Q: The target is the eukaryotic small ribosomal subunit protein uS10, with this sequence: MSDFQKEKVEEQEQQQQQIIKIRITLTSTKVKQLENVSSNIVKNAEQHNLVKKGPVRLPTKVLKISTRKTPNGEGSKTWETYEMRIHKRYIDLEAPVQIVKRITQITIEPGVDVEVVVASN

The starting design is a 66-residue minibinder: NKEIRMAKILLEIYEAQAEKIEEMKRQAKSKEEYDFYVRMSKKHSRRYAKALKKLEELIKEEEEAQ

Folding the sequences together gives this model.
């Protein structure tokens, strides 16, 4: 019993101390919130003396939707166009697993989507 | 196997994110904020499901190679 539990704990500690490479991709329609989250990640990486690359700006996706102003089609044939800009950045980090888990949790903010991918070395 | 280890680590990271998302849903101060985290949770669940399926495939491949 105790040897099995000790072996399991030691295995998890080794995995938590392992340095992994990750890419954190941030996506938002709100540039200011995106920049705030990005800055927080960079600040935390600097506080932990992590190897980092970025933030890297990816091309902004623009969505355009045109609709008729009169749903029944009567009257003047006029259109309304709605535009939505989707901004995207990524940051590459090298960090122990425990630090990565903490950093990814602090990036959970309204208006910003966060995706994490783990790279093999 | 390194690929299996990395896949397990990714699932651990996703589990930590899921816990935070659920916490943020409970603490939401507006319907807009709550609805945002619900959408985030759904998207995150799909990412988790893909990662779990990948881990299962890697384990199956390892077992067949023996």

What site does it cover?

A: Two binder helices lie across a target helix carrying Lys101 and Gln105, a loop from Ile108 to Val112, and a strand from Asp113 to Val118. All structures and binding outcomes here are computed predictions, not measurements.

Q: What does L10Q do in the binder's first helix?

A: The mutant is predicted to bind more tightly and becomes the working design. Leu10 rests against target Val118. Gln10 keeps that contact, adds Val117, and hydrogen-bonds to the backbone of Val116 and Val118. Its amide probably suits the exposed strand backbone, although binder Tyr14 loses its own bond to Val116.

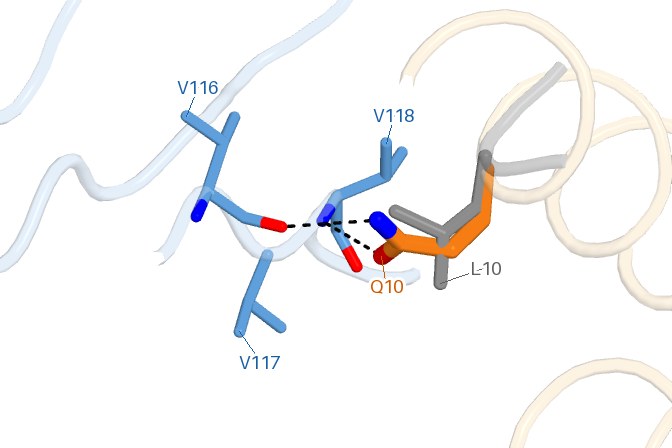
L10Q beside target Val116, Val117 and Val118, with the old side chain gray, the new one orange and target residues blue. Dashes in these pictures mark polar contacts in a single prediction; the discussion ignores those that don't recur across predictions.

Q: What about Q10S with E33K?

A: The predicted effect is negative. Ser10 touches target Val118 but loses both backbone bonds, probably because it is too short, while binder Tyr14 regains its bond. In the second helix, Lys33 meets target Pro110 as Glu33 does, so the contacts point toward position 10 without isolating it.

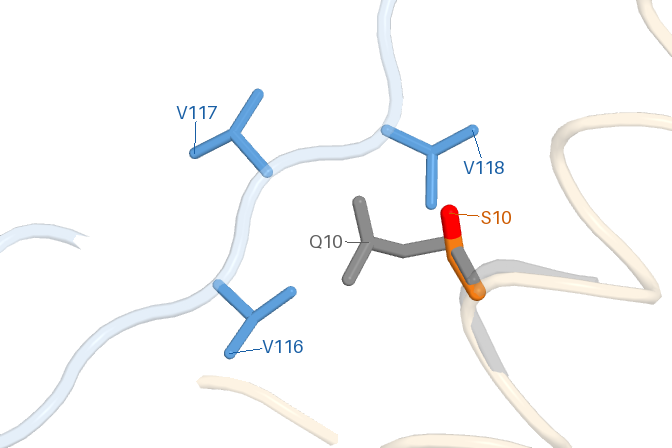
Q10S beside target Val116, Val117 and Val118.

Q: And R5N, E19M and K43H together?

A: They are predicted to be harmful. Asn5 gains hydrogen bonds to target Gln15 and Gln18, while binder positions 19 and 43 lose glancing contacts with target Gln105 and Asp113. These changes do not clearly explain the decline.

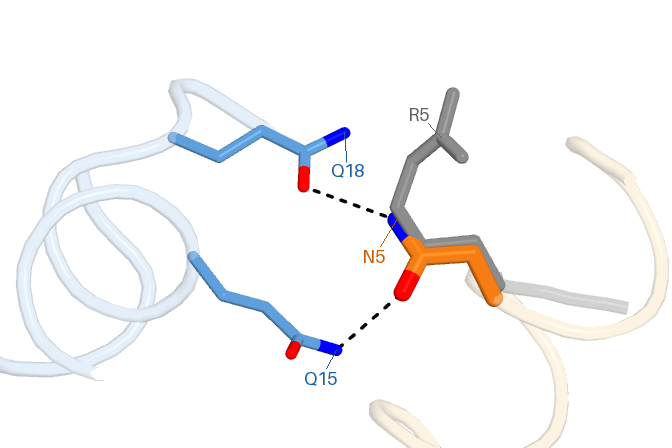
R5N beside target Gln15 and Gln18.

Q: How do E12M, E19D and F36L fare?

A: Predicted binding is about the same, so the working design stays. Met12 gives up a salt bridge to target Lys101 and a hydrogen bond to target Gln16, and Asp19 makes no lasting contact. Leu36 keeps target Pro110 but loses Gly111 and Val112. Why these losses cost so little is unclear.

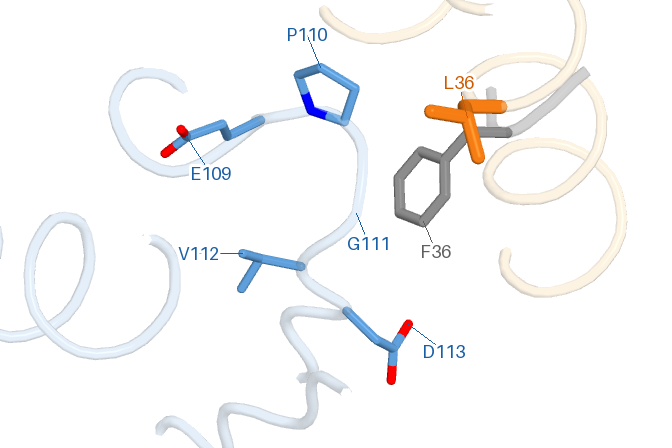
F36L beside target residues Glu109 through Asp113.

Q: What about F36Y alone?

A: It is predicted to be harmless, but is not kept. The added hydroxyl allows bonds to the backbone of target Gly111 and Val112. Losses elsewhere may offset them, including the bond from binder Arg47 to target Val114.

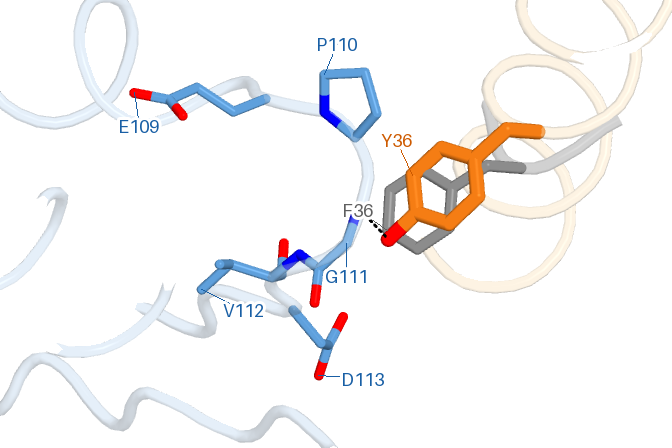
F36Y beside target residues Glu109 through Asp113.

Q: What happens with Y37I and K43Y?

A: This mutant is predicted to bind far more weakly. Tyr37 lies across target Ile108, Glu109 and Pro110, whereas Ile37 only grazes Pro110. Tyr43 finds no stable partner, and binder Arg47 loses its backbone bond. The second helix may sit less well, though neither mutation can be blamed alone.

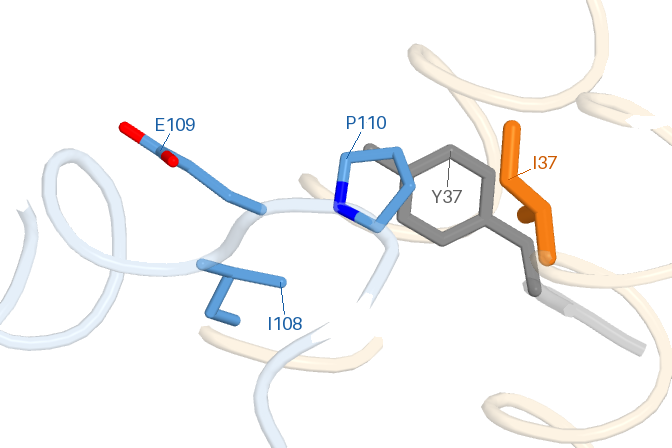
Y37I beside target Ile108, Glu109 and Pro110.

Q: And Q10W with I13K?

A: The predicted effect is strongly negative, and the binder cannot be placed reliably. In the working design, Gln10 bonds to the target strand and Ile13 nestles against target Val100 and Val116. A bulky ring and a charge among valines plausibly disrupt that fit.

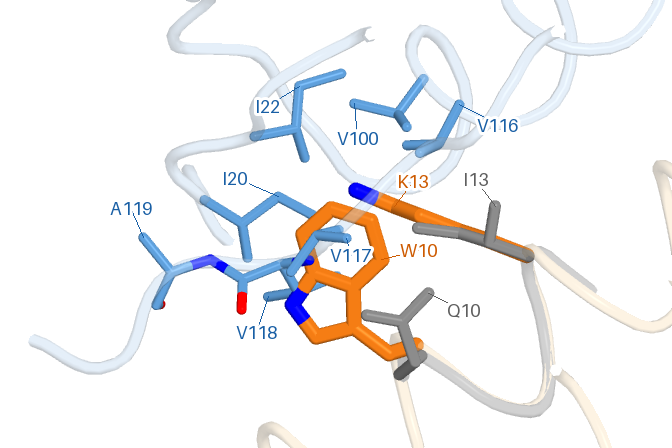
Q10W and I13K laid onto the earlier design's pose, near target residues including Ile20, Val100, Val116 and Val118.

Q: Does K43N matter?

A: Its predicted effect is neutral, and Lys43 stays. Asn43 turns a faint contact with target Asp113 into a hydrogen bond, which may gain little over bonding to water.

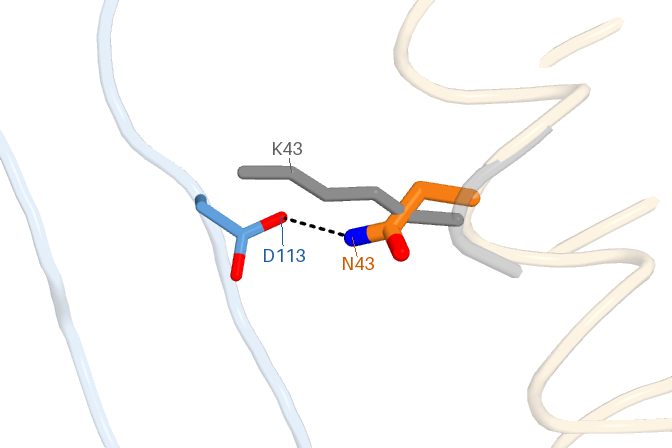
K43N beside target Asp113.

Q: What about Q27N?

A: It is predicted to be harmless and is not adopted. Neither side chain at this first-helix position holds a contact with the target, which probably explains the indifference.

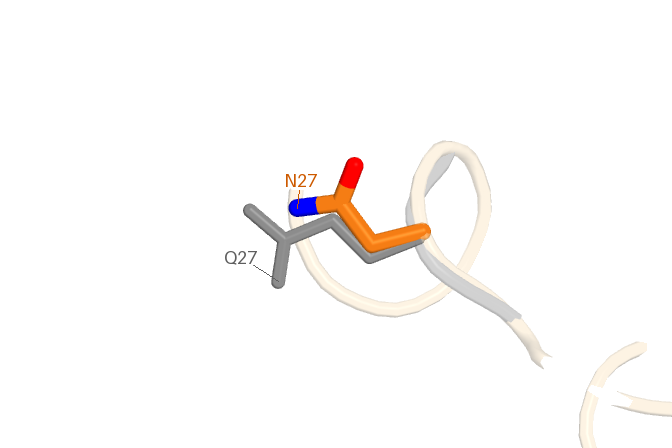
Q27N, with no target residue close enough to draw.

Q: How about K2H with Y37F?

A: The pair is predicted to be helpful and joins L10Q in the working design. Lys2 has no settled partner, but His2 bonds to the backbone of target Ser120 and touches Asn121. Phe37 preserves the contacts with target Ile108, Glu109 and Pro110, suggesting that the hydroxyl is dispensable. The new contacts belong to His2, but either mutation could contribute.

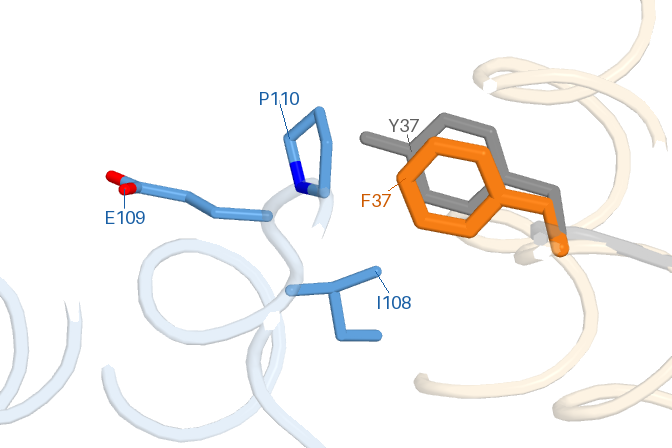
Y37F beside target Ile108, Glu109 and Pro110.

Q: What do R5T and E12Y do?

A: Predicted binding hardly moves, and neither is kept. Binder position 5 remains marginal. Tyr12 retains the hydrogen bond to target Gln16 and lies against Val97 and Lys101, so extra packing may compensate for the lost salt bridge.

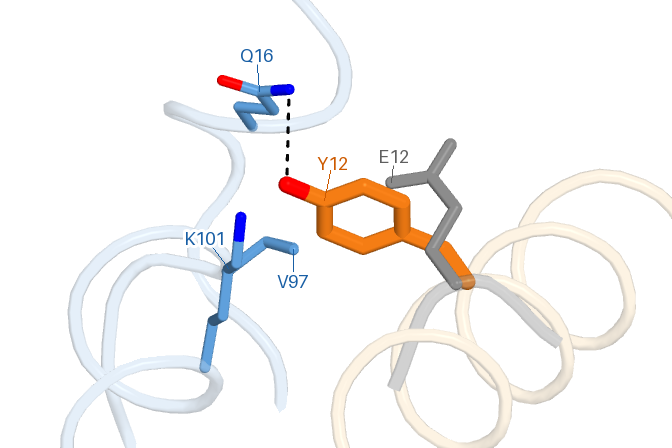
E12Y beside target Gln16, Val97 and Lys101.

Q: And I9W with M24I?

A: The mutant is predicted to bind more weakly. Trp9 keeps target Ile20 and Val97 and adds Gln18 and Val118, while Ile24 settles against target Ile108. However, binder Met6, Glu12 and Ile13 each lose an interaction, suggesting that the large ring displaces its neighbours.

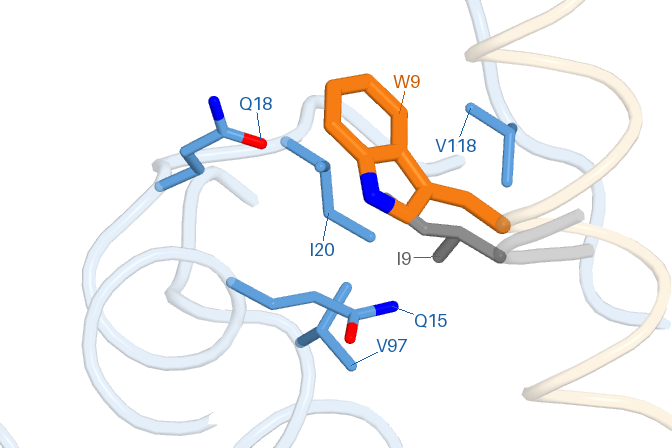
I9W beside target Gln15, Gln18, Ile20, Val97 and Val118.

Q: What comes of E33F with M40H?

A: They are predicted to be very harmful. Phe33 still meets target Pro110. Met40 brushes the target loop, whereas His40 hydrogen-bonds to target Asp113, and binder Glu32 gains a salt bridge to target Lys30. The contacts do not account for so large a drop.

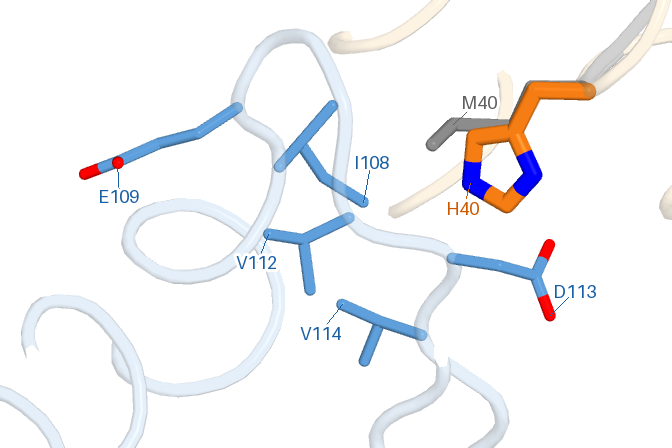
M40H beside target Ile108, Glu109, Val112, Asp113 and Val114.

Q: What about A16V, Q17M and M24K?

A: The predicted effect is positive, and all three enter the working design. Val16 stays against target Lys101 and Gln105, though a backbone hydrogen bond goes. Met17 keeps target Thr104 and trades Ile108 for Val114 and Val116, a nonpolar surface suited to methionine. Where Met24 only skims the loop, Lys24 lies along target Ile108 and forms a salt bridge with Glu109. Binder Met40 also gains target Val114. The credit cannot be divided among the mutations.

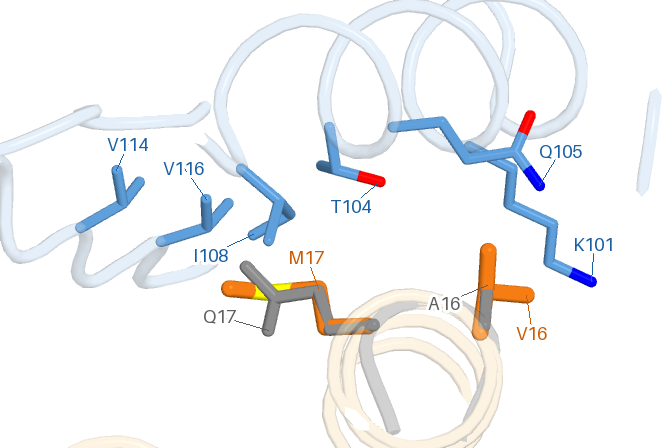
Q17M and A16V beside target Lys101, Thr104, Gln105, Ile108, Val114 and Val116.

Q: What does K43R do?

A: It is predicted to leave binding about unchanged and is not carried forward. Arg43 forms a salt bridge with target Asp113, but as with Asn43, closer contact there brings no evident benefit.

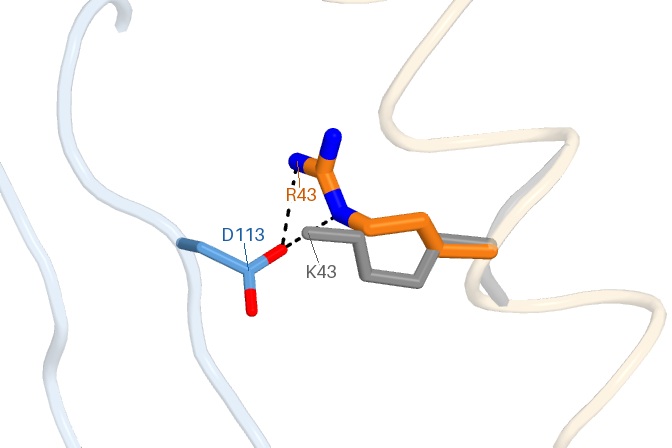
K43R beside target Asp113.

Q: How do V16E, M17Q and R47Y fare?

A: This mutant is predicted to bind more weakly. Glu16 loses target Gln105, and Gln17 only grazes the valines that Met17 covers. Tyr47 still touches target Glu115 but lacks arginine's salt bridges to Asp113 and Glu115 and its bond to the Val114 backbone. Both lost packing and lost charge pairing could contribute.

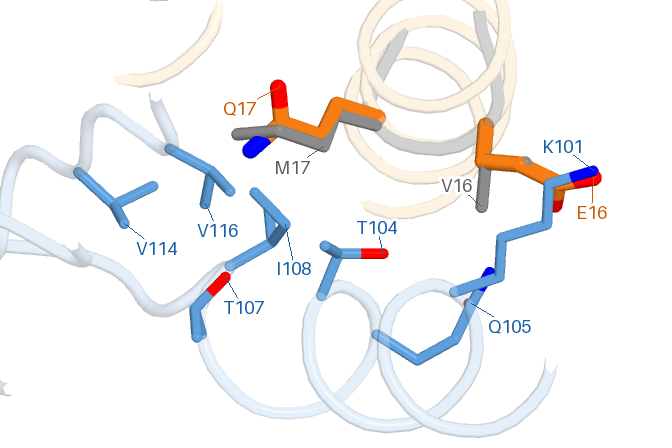
M17Q and V16E near target residues including Lys101, Gln105, Val114 and Val116.

Q: And K20R with F37I?

A: Together they are predicted to be harmless, and the working design stands. Arg20 keeps target Gln105 and Ile108 and adds a bond to the Gln105 backbone. Ile37 holds target Pro110 but loses Ile108 and Glu109. The changes may cancel, or the ring at position 37 may matter less than the earlier Y37I mutant suggests.

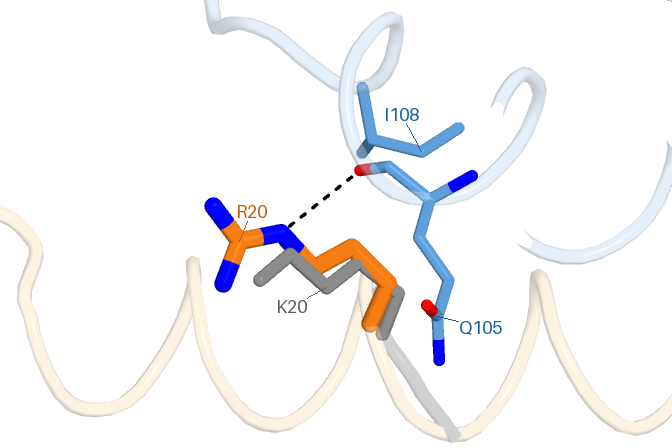
K20R beside target Gln105 and Ile108.

Q: What about E33D with M40Y?

A: The predicted effect is neutral, so neither is adopted. Asp33 keeps target Pro110. Tyr40 retains target Ile108, adds Asp113 and bonds to the Val114 backbone, so a ring can apparently fit here.

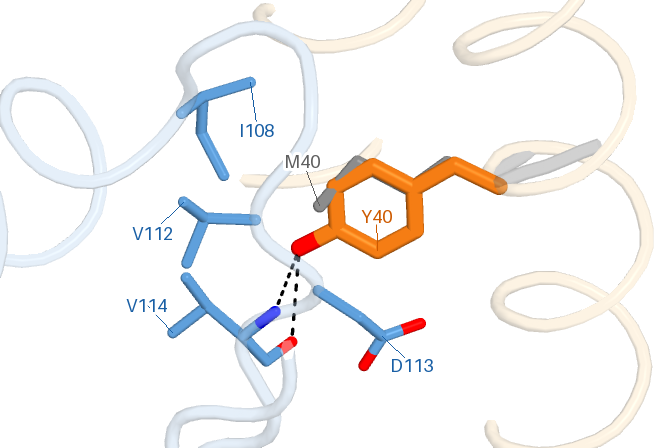
M40Y beside target Ile108, Val112, Asp113 and Val114.

Q: Which design is best overall?

A: The one carrying K2H, L10Q, A16V, Q17M, M24K and Y37F, which is predicted to bind far more tightly than the start, with a confidently modelled interface: NHEIRMAKIQLEIYEVMAEKIEEKKRQAKSKEEYDFFVRMSKKHSRRYAKALKKLEELIKEEEEAQ

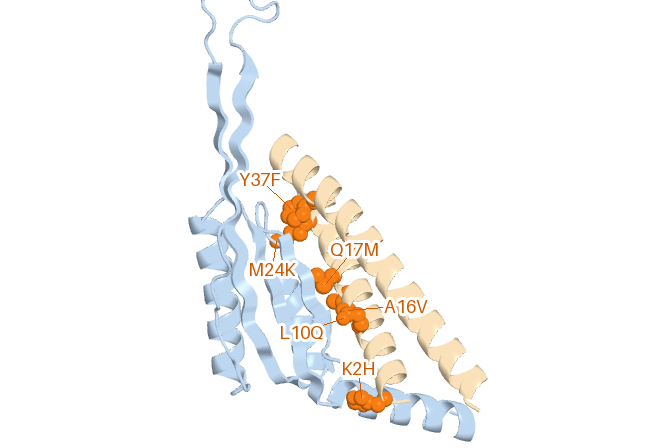
The final complex, with the target pale blue, the binder pale orange and side chains that differ from the start as orange spheres.

Q: What does this target want from a binder?

A: Along the target strand, the predictions favor side chains that bond to its backbone: Gln10, the only gain traced to a single mutation, and Arg47, which also pairs with target Asp113 and Glu115. They favor nonpolar binder residues at 6, 9, 13 and 17 over the valine-rich surface. Binder Phe36, Phe37 and Met40 cover the loop region, with some tolerance for substitution, while His2, Val16 and Lys24 are favored only as parts of combinations.

The predictions argue against replacing Gln10 with serine or tryptophan, charging position 13, putting tryptophan at 9 or histidine at 40, removing Arg47, and combining Ile37 with Tyr43, although each warning comes from a mutant with several changes. Extra polar bonds from binder positions 36 and 43 bring no predicted gain.